User: The target is a cell wall hydrolase SleB domain-containing protein from Pseudomonadota.

Target sequence: MLMHAVAANDTKQRELTCLAKNVYYEARGEPLEGQFGVAEVTMNRVVDSRYPGTICEVVYQQRWDYLRKRNVGAFSWTEFDMVEEPQGRAWTTAMSVADAAFHGRRTQMLQGAVHYHAEHIQPSWSRGKEPVARIGRHTFYR

Starting minibinder: MLQEELKDMIEHFEAEGGPARQLLSNLIDVLEDEEDKGDLPEKFKKLLKELKELAKDRGISAETIVEVVKKYLAQ

Modelled complex:
Amino acid sequence: MLMHAVAANDTKQRELTCLAKNVYYEARGEPLEGQFGVAEVTMNRVVDSRYPGTICEVVYQQRWDYLRKRNVGAFSWTEFDMVEEPQGRAWTTAMSVADAAFHGRRTQMLQGAVHYHAEHIQPSWSRGKEPVARIGRHTFYR
Amino acid sequence: MLQEELKDMIEHFEAEGGPARQLLSNLIDVLEDEEDKGDLPEKFKKLLKELKELAKDRGISAETIVEVVKKYLAQ
Repeated sequence: MLMHAVAANDTKQRELTCLAKNVYYEARGEPLEGQFGVAEVTMNRVVDSRYPGTICEVVYQQRWDYLRKRNVGAFSWTEFDMVEEPQGRAWTTAMSVADAAFHGRRTQMLQGAVHYHAEHIQPSWSRGKEPVARIGRHTFYR
Repeated sequence: MLQEELKDMIEHFEAEGGPARQLLSNLIDVLEDEEDKGDLPEKFKKLLKELKELAKDRGISAETIVEVVKKYLAQ
């Protein structure tokens, strides 16, 4: 019993840390709702069979880059070995956002979104799709 | 060209390895992007459908994924 509970808690903390890091690096400086948007997209991927089944796997997933003929990080911050450790108020906020999303916080506006992009770009995959939400500097899609 | 891209993805996986779920996810992503553009040939629509069925098995092996893709590439 105790050994089982300790191992489950370690796994949960690792997953929460992965989620918080993704929120921190992808959405620090965004309004709070935009930070929840990134967290929610991450969690929506975890439950979608087209994606890896754990938060850490989703966050550190590599996607195929056909131009370079290699895999690159789905979230580009994950490719930098010299990324500074998260710290400060932005990190405290990211941890709080991650905790809420991990425990089920969901926004009706996002409607199961699994994609987003910065508002100033138009990725080819987004053409012809209707966004489900615009929050901060991000546009979200199902 | 989609057939060449799928072949490159398999060859890269065979050379470098990696998680089976990641390979599966990337194959589905590439095929879904082409389907969204309206450019997906029928044999690859069938491949996409089969890969989505395989995705339901969280324990699916990379060997099975590779064999399925190679089956469609040989057509």

Expert: All structures and binding outcomes here are computed predictions, not measurements.

User: How does the binder mutation R58Q affect affinity?

Expert: Predicted affinity falls sharply. The binder's loop residue Arg58 hydrogen-bonds to the backbone of target Tyr51. Glutamine is shorter and uncharged and may not replace that link, though the variant's placement is too uncertain to tell.

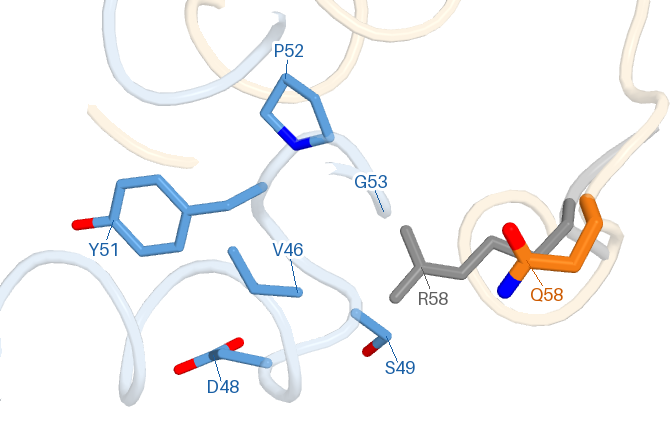
R58Q near target Tyr51 and Pro52, with the old side chain gray, the new one orange and target residues blue. These views use one predicted model apiece and draw its polar contacts as dashes; a bond that most other predictions lack is treated as absent in the text.

User: Give a verdict on D36G with R58K: tighter, looser or the same?

Expert: Much looser, by prediction. In helix 2, Gly36 gives up the salt bridge to target Lys129, while Lys58 keeps its charge but finds no lasting partner. Either loss could be responsible.

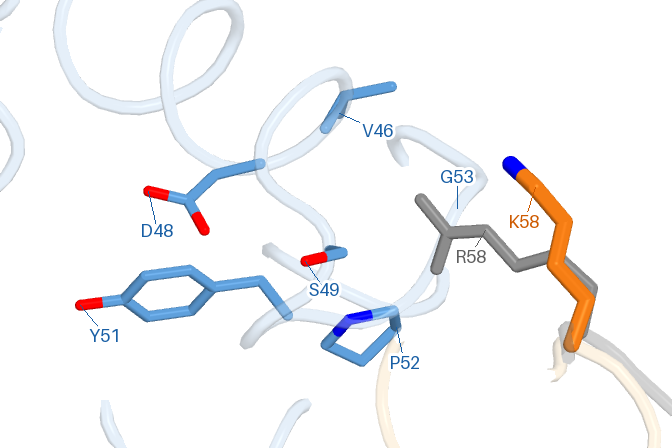
R58K near target Val46 and Tyr51.

User: Would S25E tighten or loosen the grip?

Expert: It is expected to loosen it greatly. Ser25, in helix 2, hydrogen-bonds to target Gln61, Arg63 and the Arg50 backbone. The variant has no reliable placement; glutamate may be too long for this spot, despite the nearby positive charges.

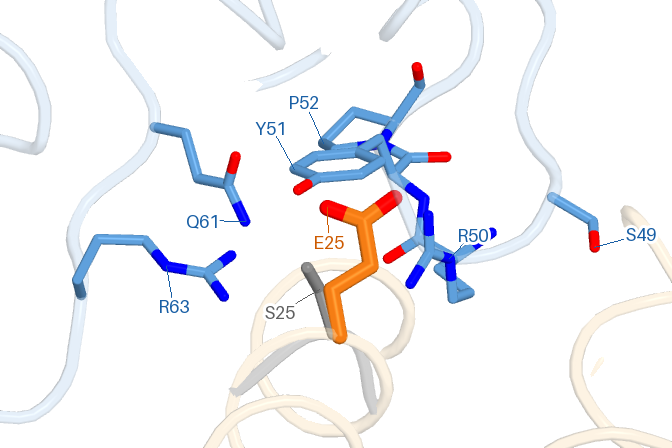
S25E overlaid on the parent's pose, near target Arg50, Gln61 and Arg63.

User: Would Q22Y with V30T hurt binding?

Expert: Yes, it's predicted to hurt badly. In helix 2, Gln22 rests against target Gln62 and bonds to its backbone. Tyr22 instead meets target Pro52, Gln61 and the Glu57 backbone, while Thr30 loses valine's marginal touch on target Trp64. Leaving Gln62 may be costly, but the mutations aren't separated.

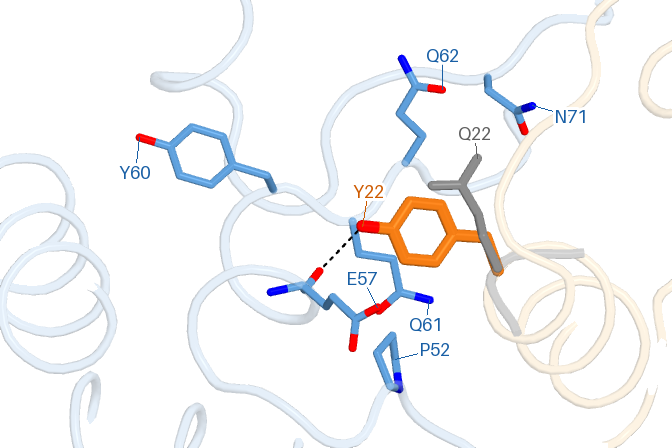
Q22Y near target Pro52, Glu57, Gln61 and Gln62.

User: Evaluate S25E with R58A: better binder, worse or equivalent?

Expert: A far worse binder in the model, with no dependable arrangement on the target. Alanine lacks the reach of Arg58 toward target Tyr51, but S25E is already damaging alone, so alanine's share is unclear.

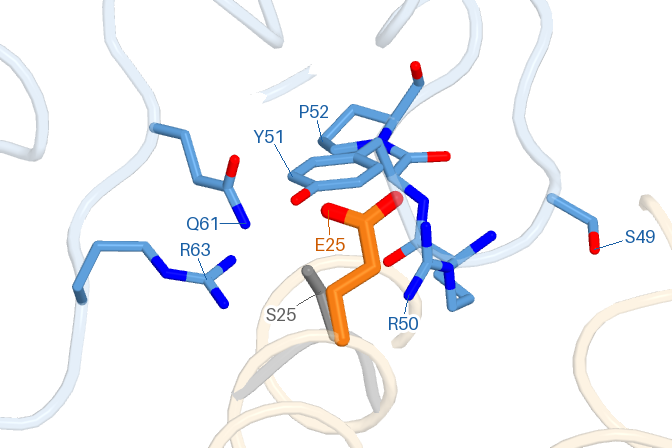
S25E overlaid on the parent's pose, beside target Arg50, Tyr51 and Arg63.

User: Is the E5R and D36M variant expected to keep, gain or lose binding?

Expert: It is likely to lose a great deal. Glu5, in helix 1, hydrogen-bonds to target Trp64 and lies against it and Tyr66. Arginine reverses that residue's charge, and methionine cannot keep the salt bridge to target Lys129. The variant's position is unresolved, and either mutation could be to blame.

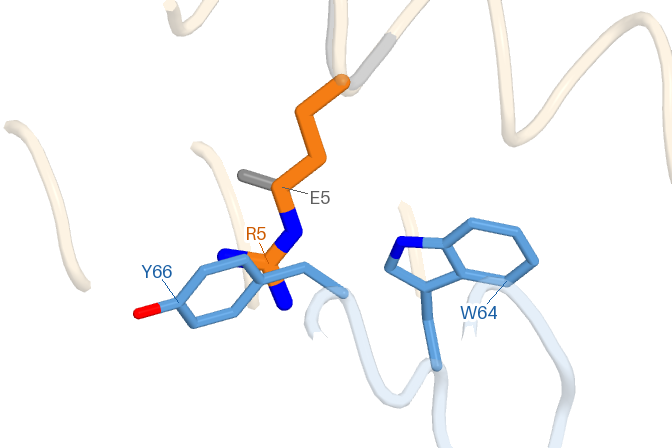
E5R overlaid on the parent's pose, near target Trp64 and Tyr66.

User: What does Q22H do to affinity?

Expert: Computed affinity drops steeply, and the binder cannot be placed with confidence. A rigid ring may be unable to reproduce glutamine's hydrogen bond to the backbone of target Gln62.

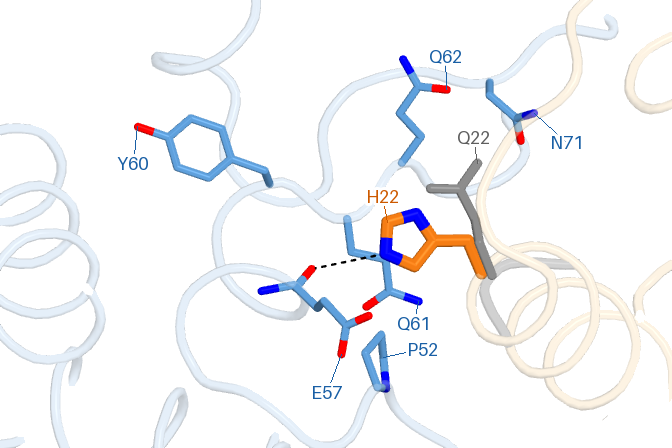
Q22H near target Gln61 and Gln62.

User: Your verdict on S25T?

Expert: Tighter, the model predicts. Threonine keeps serine's hydroxyl and its bonds to target Gln61 and the Arg50 backbone, loses the bond to Arg63, and adds packing against Tyr51 and Gln61. Its extra methyl group probably fills a small space. Binder Arg58 also gains a bond to the target's Val46 backbone. This variant becomes the parent.

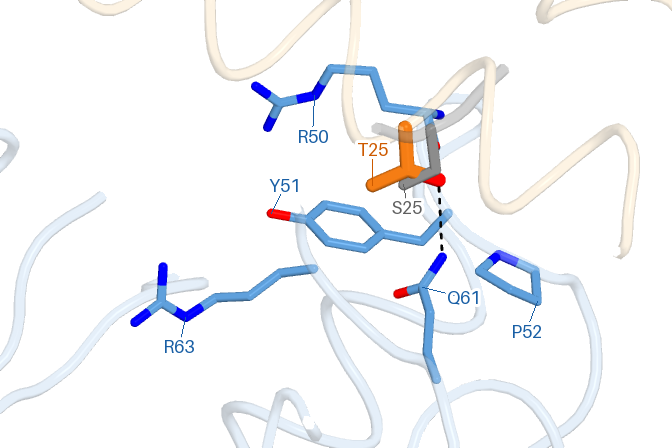
S25T among target Arg50, Tyr51, Gln61 and Arg63.

User: Would H12Y with K37Q tighten or loosen the grip?

Expert: Neither, according to the prediction. In helix 1, His12 contacts target Trp64, and the larger tyrosine also reaches Arg70 and Asn71. Binder residue 37 only grazes target Ser124, before and after. Contacts lost elsewhere, including binder Asn26's bond to the target's Gln62 backbone, may offset the gain. The parent stays.

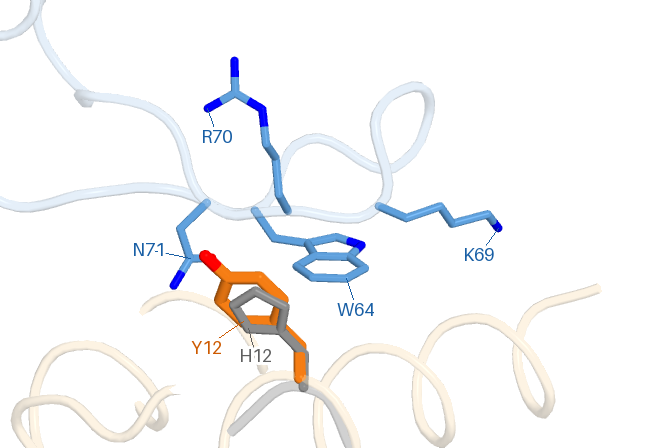
H12Y near target Trp64, Arg70 and Asn71.

User: Would H12Y alone hurt?

Expert: No, the model expects no real effect. Tyr12 again spans target Trp64, Arg70 and Asn71, now without those losses, so the added contact by itself brings no clear benefit. The parent keeps His12.

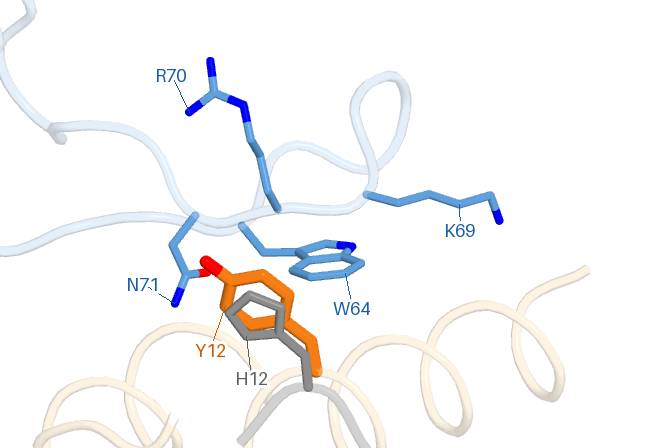
H12Y beside target Trp64, Lys69, Arg70 and Asn71.

User: Is E5P with E32D better, worse or equivalent?

Expert: Much worse, as modelled. Pro5 still touches target Tyr66 but loses Trp64, and proline may distort helix 1. Asp32, in helix 2, keeps the salt bridge to target Arg50. That makes proline the likelier cause, though it isn't tested alone.

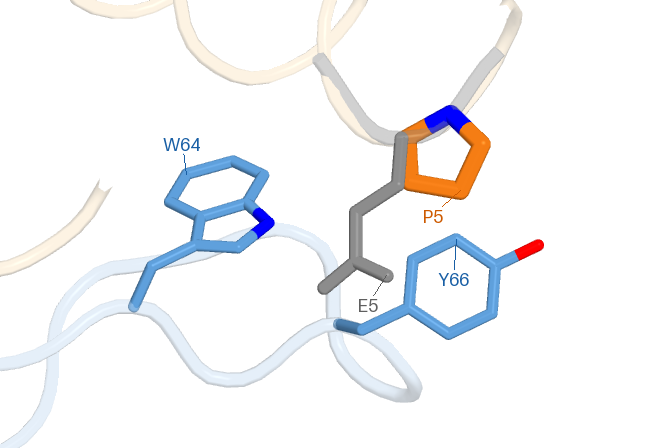
E5P near target Trp64 and Tyr66.

User: Should N26S keep, gain or lose binding?

Expert: It is predicted to lose heavily. Asn26, in helix 2, bonds to the backbone of target Gln62 and nestles against Arg63 and Trp64. Serine makes only a bond to the Trp64 backbone, and is probably too small to fill the site.

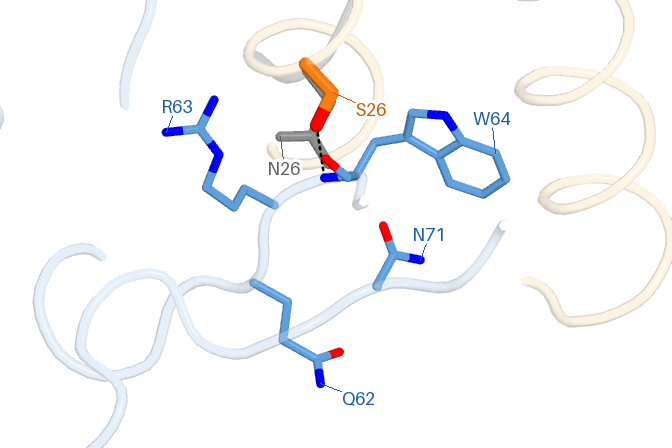
N26S near target Gln62, Arg63 and Trp64.

User: Evaluate the effect of Q22P on affinity.

Expert: Predicted affinity decreases greatly, with no trustworthy placement. Proline has no polar side chain to bond with target Gln62, and it may also disturb helix 2.

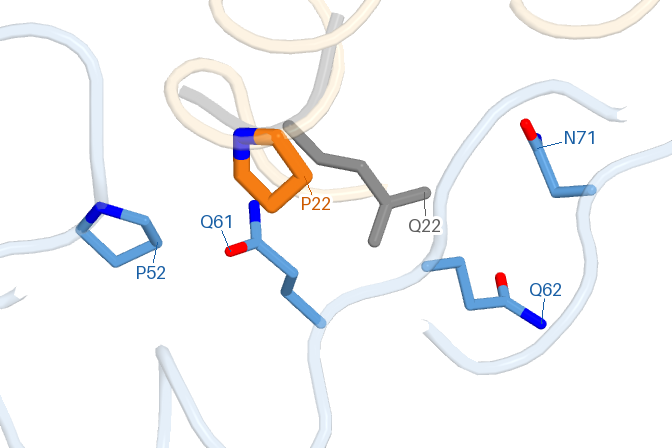
Q22P near target Pro52, Gln61 and Gln62.

User: R58Y: tighter, looser or the same?

Expert: Far looser in the prediction, and how it sits is uncertain. The parent's Arg58 bonds to the backbones of target Val46 and Tyr51. Arginine's long reach and multiple hydrogen-bond donors probably suit this site in a way that glutamine, lysine, alanine and tyrosine cannot match.

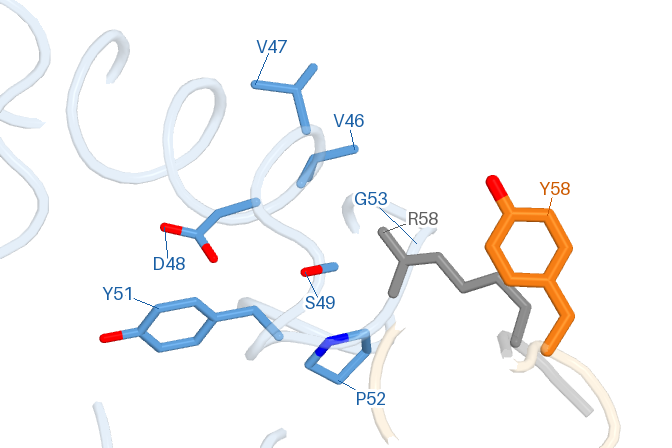
R58Y overlaid on the parent's pose, near target Val46 and Tyr51.

User: Would H12Y with Q22D tighten or loosen the grip?

Expert: The model says tighten it. Asp22 keeps the contacts with target Gln62 and adds packing and a hydrogen bond to Gln61. Tyr12 covers target Trp64, Arg70 and Asn71, now bonding to the Asn71 backbone, and binder Asn26 gains bonds to target Arg63 and the Trp64 backbone. Since H12Y alone is neutral, Q22D seems to make the difference, though it may need the tyrosine. Both pass into the new parent.

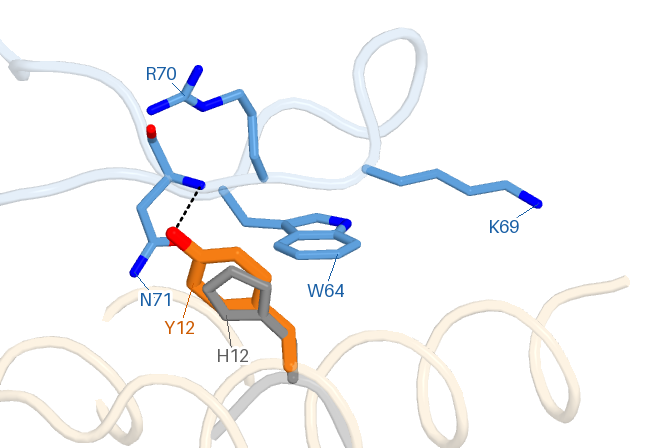
H12Y against target Trp64, Arg70 and Asn71.

User: Would Y12L hurt?

Expert: Yes, predicted binding suffers severely. Leucine still touches target Trp64 and Arg70 but loses Asn71, hydrogen bond included, and binder Asp33 comes away from target Trp125. With histidine and tyrosine both tolerated, the site appears to prefer a polar aromatic ring.

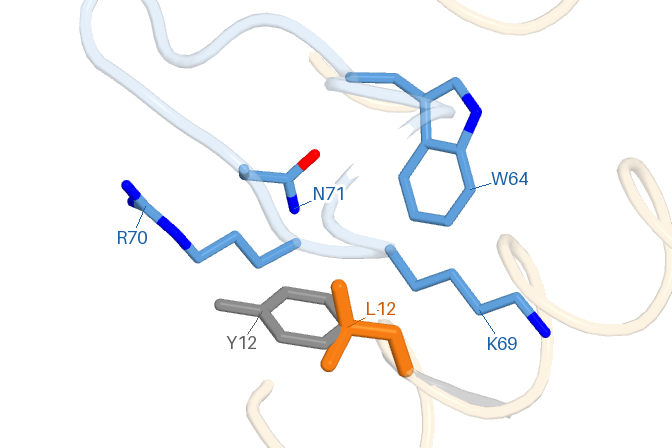
Y12L near target Trp64, Arg70 and Asn71.

User: Which design is best overall, and what does this target want?

Expert: The best carries H12Y, Q22D and S25T. It is predicted to bind far better than the starting design, with a confidently modelled interface.

Final sequence: MLQEELKDMIEYFEAEGGPARDLLTNLIDVLEDEEDKGDLPEKFKKLLKELKELAKDRGISAETIVEVVKKYLAQ

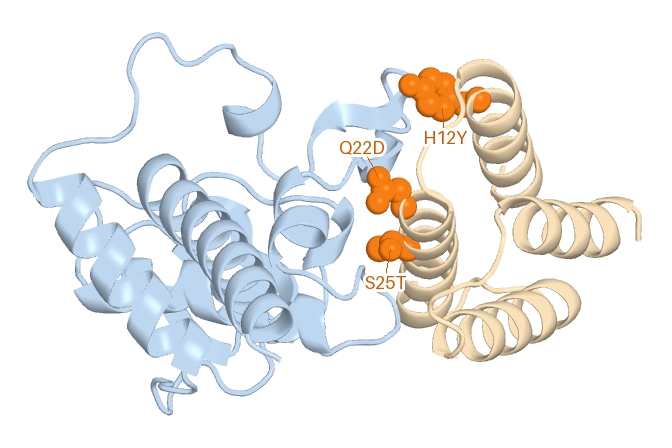
The final complex, with the target pale blue, the binder pale orange and the side chains at mutated positions 12, 22 and 25 as orange spheres.

The predictions favor compact polar side chains in binder helix 2: Asp22 against target Gln61 and Gln62, Thr25 against Arg50, Tyr51 and Gln61, and Asn26 along Gln62 to Trp64. They also favor a polar aromatic at binder position 12, beside target Trp64, and Arg58 reaching the target backbone at Val46 and Tyr51.

Binder Asp8, Asp29, Glu32 and Asp36 form modelled salt bridges with target Lys69, Arg63, Arg50 and Lys129 respectively, and binder Glu5 meets target Trp64 and Tyr66. These look worth keeping, though none is tested alone.

The predictions argue against rings, proline included, at binder position 22, glutamate at 25, serine at 26, leucine at 12 and replacing Arg58.